A methionine sits on a loop near the end of a phage N-6-adenine-methyltransferase from Hyphomicrobiales, offering a flexible, greasy side chain to a binder. That enzyme is our target, and the binder is a 122-residue nanobody. Every structure and binding effect here is predicted by computer, with nothing measured in a lab.

Target sequence: MSGFIHAANSNEPGPRVYQPKFSGDNEWYTPARYVEMAREVMGAIDTDPASNATAQRTVRAATYYTAETNGLDKDWHGKVWMNPPYSRDLMPRFASKLISEYRSGRVTEAIVLTNNATDTAWFASLFDSAGAFCFTRGRIRFESPTKRNGGTLQMGQVFTYFGDKPARFYSVFSEIGHCMYAAMPAQQLTVAA

Starting nanobody: EVQLVESGGGLVQPGRSLTLSCAASGFTVGDYNMGWYRQAPGKQRELVALIYGGPTLYADSVKGRFTISRDNAKNSIYLQMNSLRPEDTALYYCAKIGYVSARGIDDEYNYWGQGTQVTVSS

Backbone model:
Amino acid sequence: MSGFIHAANSNEPGPRVYQPKFSGDNEWYTPARYVEMAREVMGAIDTDPASNATAQRTVRAATYYTAETNGLDKDWHGKVWMNPPYSRDLMPRFASKLISEYRSGRVTEAIVLTNNATDTAWFASLFDSAGAFCFTRGRIRFESPTKRNGGTLQMGQVFTYFGDKPARFYSVFSEIGHCMYAAMPAQQLTVAA
Amino acid sequence: EVQLVESGGGLVQPGRSLTLSCAASGFTVGDYNMGWYRQAPGKQRELVALIYGGPTLYADSVKGRFTISRDNAKNSIYLQMNSLRPEDTALYYCAKIGYVSARGIDDEYNYWGQGTQVTVSS
């Protein structure tokens, strides 16, 4: 889920489709706590590429993109917070875009919130490029501006960290989950031949 | 502004030990990946020890002999070099690692100190 989840998105299967009809805003938003933890690690949030005005009440990125402005067509930069749309079509595209922007150096750090779909190609691509992970110890209770109760997803969540401060990420995010570092390729340290 | 200042190099006999120090300013060493590289005459700079978050990693040529460590209170990292050999003769650099992917460290994004010379000869 980005800072929002489109229940009316025709390409988005999942548990929210099964939930009772909500009048008004059909989107579920990341609680401020987790966004503030990401800000604590990165020091700022420069880009939120999968957002909307409601999500920005919490995220407060310097630059944000929406479904209408289409973050996939924009340059991302600096420190990125991303809760991408959980659709079969969009999730892989946002994952691929983040990795491209990180490899180019335009994105210097990122924290991405996704479900823990470890068997998917898009998760594998994030996993292969990231420096650290936090698998949540419980499920995130997402928030709605129009519903009194929060909601949880059918799957657990993972925060994936890209950047040069994996120890800082580990220290901050250990409060909410099981953190681990990516394995470094051994061949880097044996190349001296 | 990021600055790294290495010290502790010198001339030593084979089999002896040295401790290299790297004092950092402009950033907190405990937050970042940090490494020691070395460059022997006529060779490319090579990574020999790395702190990656919690774990430490070593080149095969120095495993068991070198130990990288960190002192967050002094904002410093160290390289303890034991059982030194003539082939360890090199200019040793402290580095703040700037970019790591599944393909490894891209040295182009590192910040470097000026280096400290280690010479091992009888």
């Amino acid at each position: 889920m980005s800072g929002f989840i489109h229940a009316a998105n025709s390409n988005e299967p999942g548990p929210r489709v099964y939930q009772p009809k909500f009048s008004g805003d059909n989107e579920w938003y990341t609680p401020a706590r987790y966004v503030e933890m990401a800000r604590e690690v990165m020091g700022a949030i420069d880009t939120d590429p999968a957002s909307n005005a409601t999500a920005q009440r919490t995220v407060r990125a310097a630059t944000y993109y929406t479904a209408e402005t289409n973050g996939l067509d924009k340059d991302w930069h600096g420190k990125v917070w991303m809760n991408p749309p959980y659709s079969r079509d969009l999730m892989p595209r946002f994952a691929s875009k983040l990795i491209s922007e990180y490899r180019s150096g335009r994105v210097t750090e990122a924290i991405v919130l996704t479900n823990n779909a470890t068997d998917t190609a898009w998760f594998a691509s994030l996993f292969d490029s990231a420096g650290a992970f936090c698998f949540t110890r419980g499920r995130i209770r997402f928030e709605s501006p129009t519903k009194r109760n929060g909601g949880t997803l059918q799957m657990g969540q993972v925060f994936t960290y890209f950047g040069d401060k994996p120890a800082r990420f580990y220290s901050v995010f250990s409060e909410i989950g099981h953190c681990m570092y990516a394995a470094m390729p051994a061949q880097q340290l044996t190349v001296a031949a | 502004e990021v600055q790294l200042v290495e010290s502790g190099g010198g001339l030593v006999q084979p089999g002896r030990s040295l401790t290299l120090s790297c004092a950092a300013s402009g950033f907190t060493v405990g937050d970042y990946n940090m490494g020691w590289y070395r460059q022997a005459p006529g060779k490319q700079r090579e990574l020999v020890a790395l702190i990656y978050g919690g774990p430490t990693l070593y080149a095969d040529s120095v495993k068991g002999r070198f130990t990288i460590s960190r002192d967050n209170a002094k904002n410093s990292i160290y390289l303890q070099m034991n059982s030194l050999r003539p082939e360890d003769t090199a200019l040793y650099y402290c580095a703040k690692i700037g970019y790591v992917s599944a393909r490894g460290i891209d040295d182009e994004y590192n910040y470097w100190g000026q280096g400290t010379q280690v010479t091992v000869s009888s």

Numbering runs sequentially along each chain, without an antibody scheme. At the start, binder L50, Y52 and L57 in CDR2 and V100 and I105 in CDR3 surround target M184, while CDR1 lies against target D164, K165 and R168. Each candidate is made from the parent, the best design so far.

Problem: Do the CDR3 changes Y99E, S101G and Y109R make this a weaker predicted binder?

Solution: Yes, it is predicted to be weaker, so the parent stays. Binder Y99 rests against target Y102, an aromatic pairing that glutamate probably cannot replace. The candidate has no reliable pose, so its new contacts are unknown.

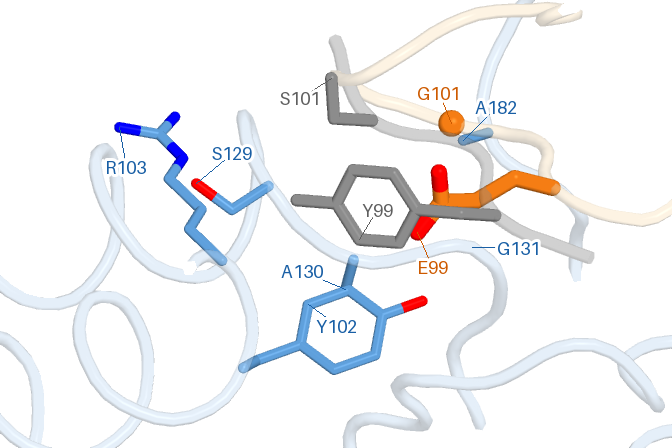
Y99E and S101G near target Y102 and S129, with old side chains gray, new ones orange and target residues blue. These views use one predicted model apiece and draw its polar contacts as dashes; the text goes by what most predictions agree on, which may be fewer bonds.

Problem: How do L50I, Y58L and A59F in CDR2 affect computed affinity?

Solution: Computed affinity decreases, and the changes are dropped. Binder L50 touches target M184, while Y58 and A59 only graze target L189. Reshaping these side chains may spoil the fit, but the candidate's placement is too uncertain to tell.

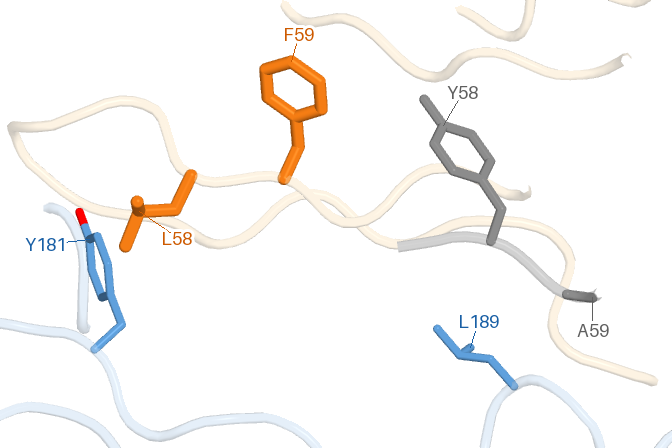
Y58L and A59F with target Y181 and L189.

Problem: If the G54S, L57Q, Y99F variant were made, would it be expected to lose grip?

Solution: Yes, its predicted grip loosens greatly, and the parent stands. Binder G54 hydrogen-bonds through its backbone to target Y181, and L57 covers target M184 and L189. Polar glutamine may suit that greasy patch poorly, though three changes and no dependable pose leave the cause open.

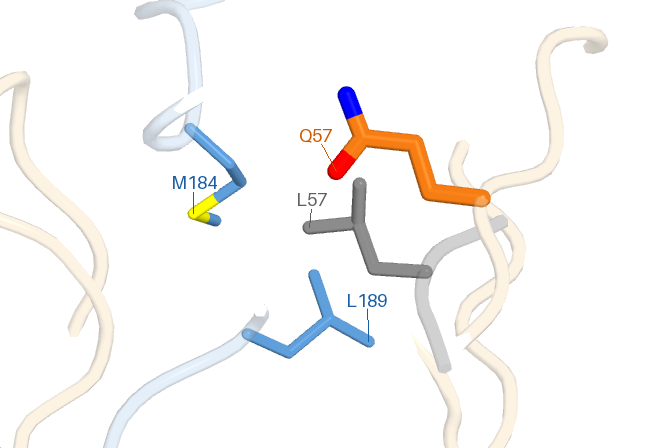
L57Q beside target M184 and L189.

Problem: Could you tell me whether Y52F, L57P and V100P weaken modelled binding?

Solution: Yes, modelled binding is weaker, and we keep the parent. All three original side chains touch target M184. Losing a hydroxyl and stiffening two loops might disturb that cluster, but no trustworthy structure shows how.

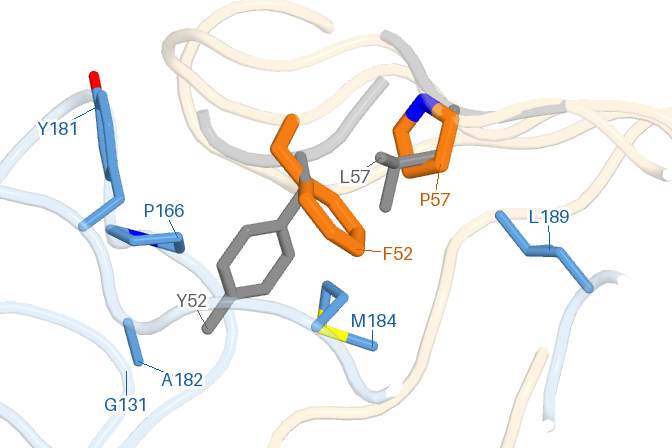
Y52F and L57P near target Y181, M184 and L189.

Problem: What do G30Y, Y52W and S101G do to predicted affinity?

Solution: Predicted affinity falls, so none is kept. Binder G30 in CDR1 skims target A167, and S101 skims target D128. The new contacts are unresolved, but larger rings could crowd the interface, and glycine could slacken CDR3.

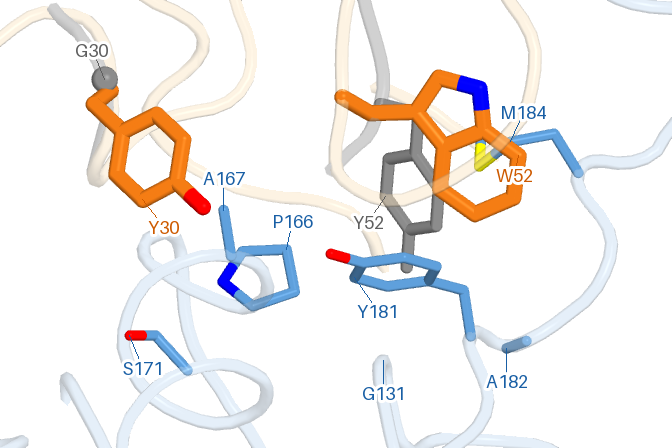
Y52W and G30Y with target A167, Y181 and M184.

Problem: Would a candidate with I97K, I105Q and Y109T in CDR3 lose modelled grip?

Solution: Yes, its modelled grip loosens, and the parent remains. Binder I97 brushes target D164, and I105 leans on target M184. Trading both for polar residues plausibly costs hydrophobic packing, although the candidate cannot be placed with confidence.

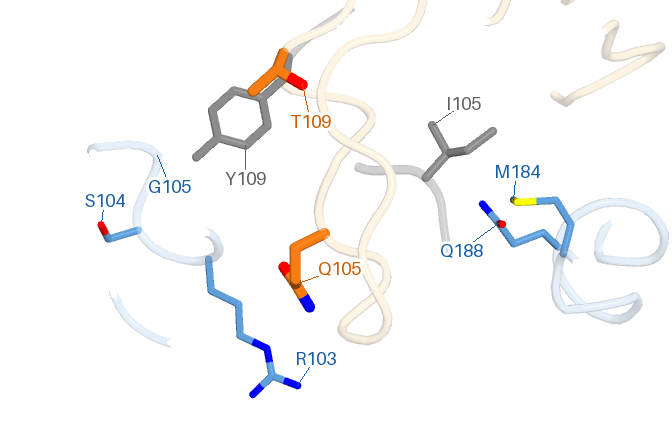
I105Q and Y109T near target S104, M184 and Q188.

Problem: I wonder, do Y52F, A59M and I105L make a weaker predicted binder?

Solution: Yes, the prediction is weaker, and the parent is unchanged. Binder Y52 and I105 both meet target M184, so exact shape may matter there. No clear pose emerges, and A59M, near target L189, could equally be responsible.

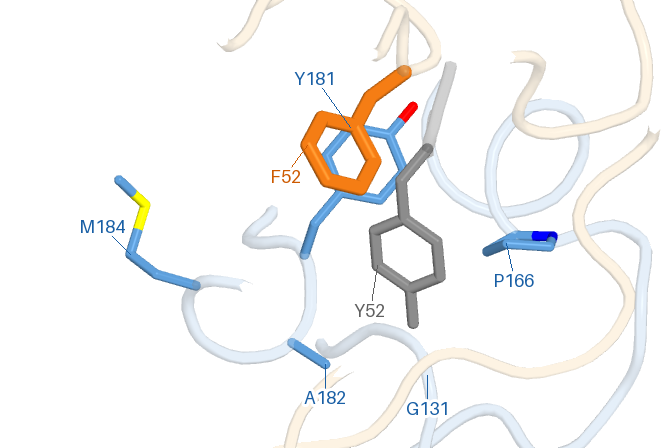
Y52F among target Y181, A182 and M184.

Problem: What is the effect of P55K, G98R and Y99D on computed affinity?

Solution: Computed affinity drops sharply, and the candidate is set aside. In the parent, P55 lies against target Y181 and Y99 against target Y102, while G98 grazes target D164. Charged replacements may disrupt both ring contacts, but without a settled pose that is conjecture.

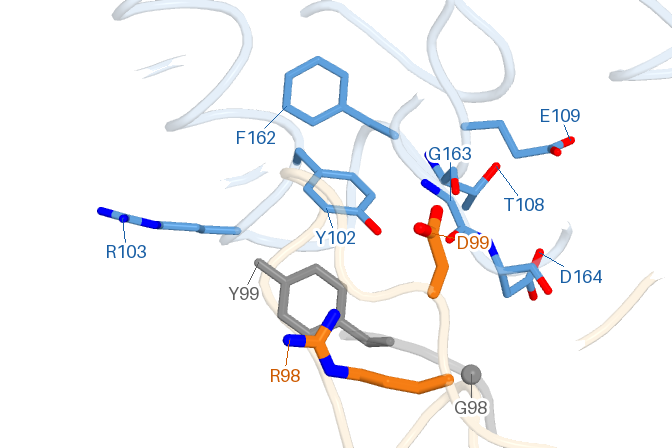
Y99D and G98R near target Y102, T108 and D164.

Problem: With Y32W and A59H, would the binder's predicted grip loosen?

Solution: Yes, predicted grip is far looser, so the parent stays. Binder Y32 in CDR1 nestles against target D164 and K165, where tryptophan may be too bulky. Histidine may also be a poor neighbour for target L189. Neither new side chain can be located reliably.

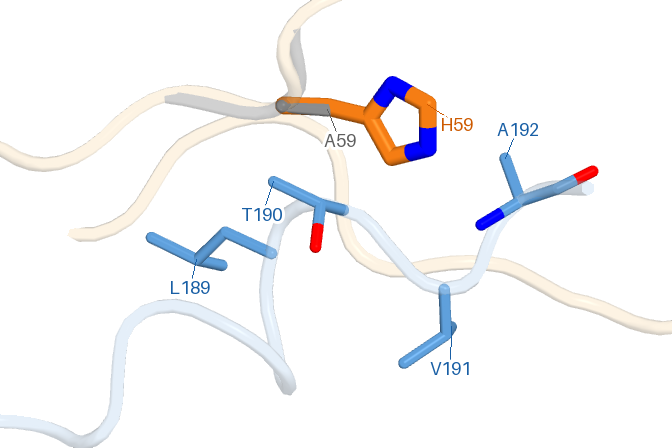
A59H beside target L189, T190 and V191.

Problem: Do G98R, A102R and R103L in CDR3 weaken predicted binding?

Solution: No, predicted binding is stronger, in fact, and this becomes the parent. Binder R98 reaches where glycine cannot, hydrogen-bonding to target Y102 and the backbone of target V107. Binder R102 trades alanine's backbone bond to target D128 for a salt bridge with it and contact with target F127. Binder L103 settles against D128, whereas the old arginine has no steady partner.

The pose shifts too. Binder Y99 and S101 gain hydrogen bonds to the backbones of target Y102 and D128 respectively, while binder L50 loses its packing against target M184. The richer CDR3 network probably explains the gain, though no single change can claim it.

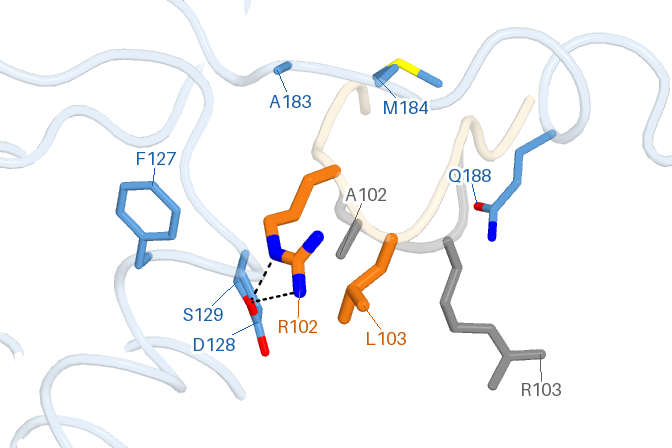
A102R and R103L with target F127, D128 and S129.

Problem: How does modelled affinity respond to G53P, G54L and S101N?

Solution: Modelled affinity decreases steeply, and the changes are discarded. The parent's small S101 bonds to the backbone of target D128 and touches target S129, a fit asparagine may not reproduce. Replacing both CDR2 glycines might also strain that loop. There is no credible pose to test either idea.

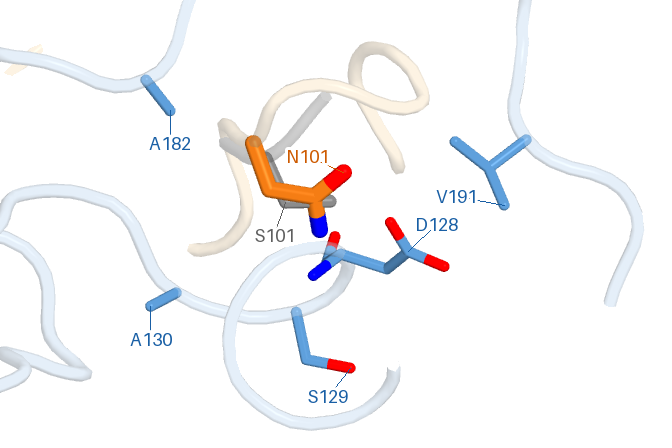
S101N near target D128, S129 and A130.

Problem: If L57P and Y109G were introduced, would computed grip slip?

Solution: No, computed grip tightens, and both are carried forward. Binder P57 keeps leucine's contact with target L189 but not target M184. Binder G109 gives up tyrosine's hydrogen bond to the target S104 backbone and its contact with target G105. Binder Y52 takes over from P55 against target Y181. These contacts, mostly losses, do not explain the gain.

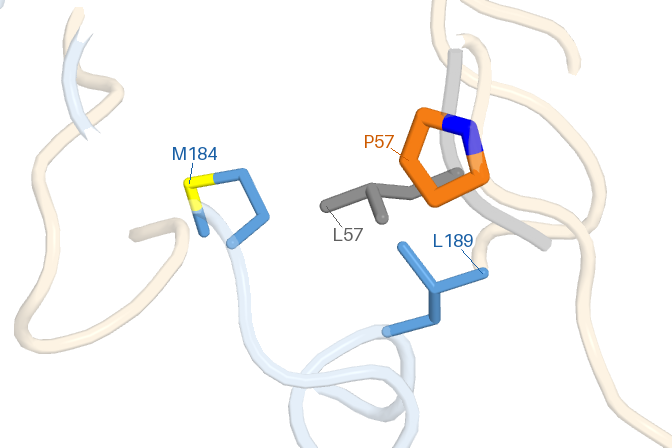
L57P beside target M184 and L189.

Problem: Might G54K, R102G and E108K make this a weaker binder in the model?

Solution: No, it is modelled as stronger, and it becomes the parent. Binder K54 lies against target Y181, which the parent's glycine only brushes, and K108 just reaches target R103 and S104. Binder G102 forfeits the salt bridge, but both it and L103 now make backbone-to-backbone hydrogen bonds with target D128. Binder P55 regains target Y181, and Y52 adds target A182. Close backbone pairing may make up for the lost charge pair, though the changes are not tested separately.

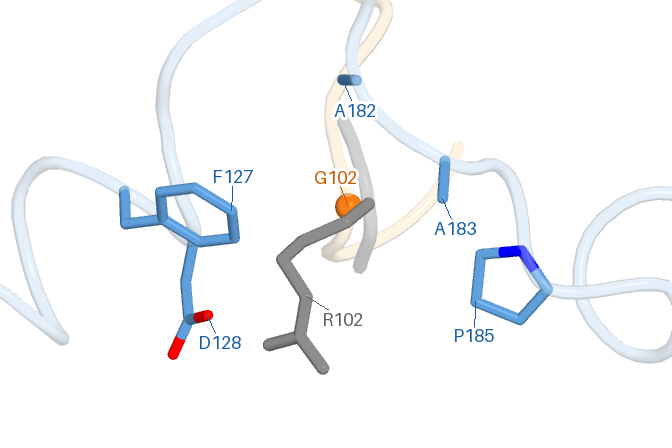
R102G near target F127, D128 and A183.

Problem: What happens to predicted affinity with L50Q and A59F?

Solution: Predicted affinity falls a long way, so the parent holds. Both original CDR2 residues touch the target only lightly, and the new pose is uncertain, so contacts explain little. Glutamine may be too polar beside target M184, or phenylalanine too large beside target L189.

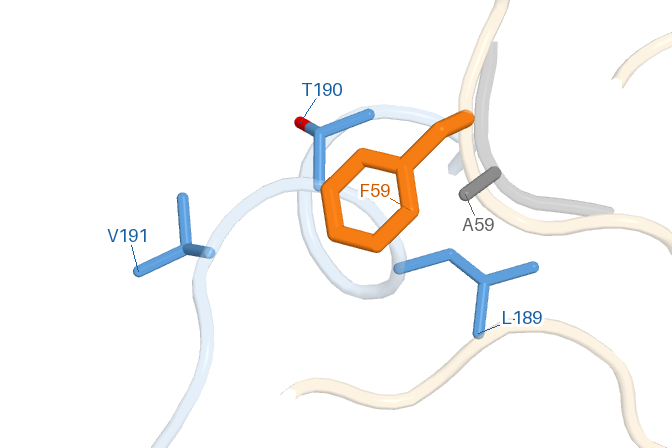
A59F with target L189, T190 and V191.

Problem: Would N33H and S101V cost the binder any predicted grip?

Solution: Yes, predicted grip loosens dramatically, and neither is kept. Binder N33 in CDR1 pairs backbones with target D164 and touches target P166, where histidine might fit badly. Valine lacks the hydroxyl that binder S101 can offer the target D128 backbone. With no firm pose, either could be the cause.

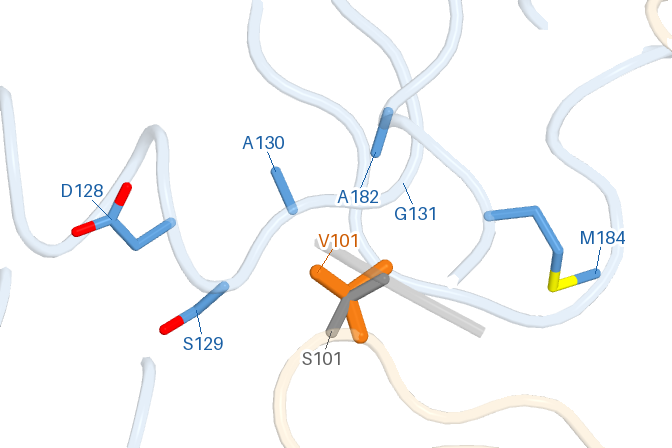
S101V near target D128, S129 and A130.

The best design carries G54K, L57P, G98R, A102G, R103L, E108K and Y109G, and is predicted to be far better than the start.

Final sequence: EVQLVESGGGLVQPGRSLTLSCAASGFTVGDYNMGWYRQAPGKQRELVALIYGKPTPYADSVKGRFTISRDNAKNSIYLQMNSLRPEDTALYYCAKIRYVSGLGIDDKGNYWGQGTQVTVSS

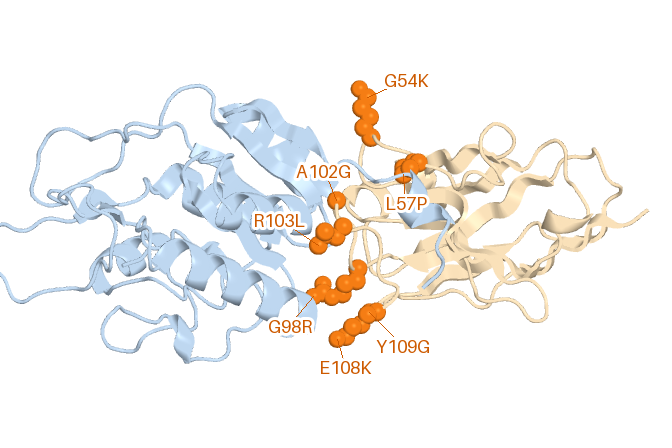
The whole final complex, with the target pale blue, the binder pale orange and side chains that differ from the start as orange spheres.

So what does this target want? The predictions favor a CDR3 that hydrogen-bonds to its backbone: arginine at binder 98 for target V107, tyrosine at 99 for target Y102, and serine, glycine and leucine at 101 to 103 for target D128. Salt bridges join binder K96 to target D164 and binder D106 to target R103, while binder D31, Y32 and N33 cover the stretch around target K165.

They also favor nonpolar cover, with binder P57 and I105 on target M184 in the final model and framework L47 on target L189. Binder Y52, K54 and P55 gather around target Y181, and Y52 also bonds to the target A182 backbone.

The predictions argue against replacing binder Y52, Y99, S101 or I105, enlarging A59, or putting glutamine beside target M184. Every candidate combines several changes, so these are patterns across designs, with no single position's effect isolated.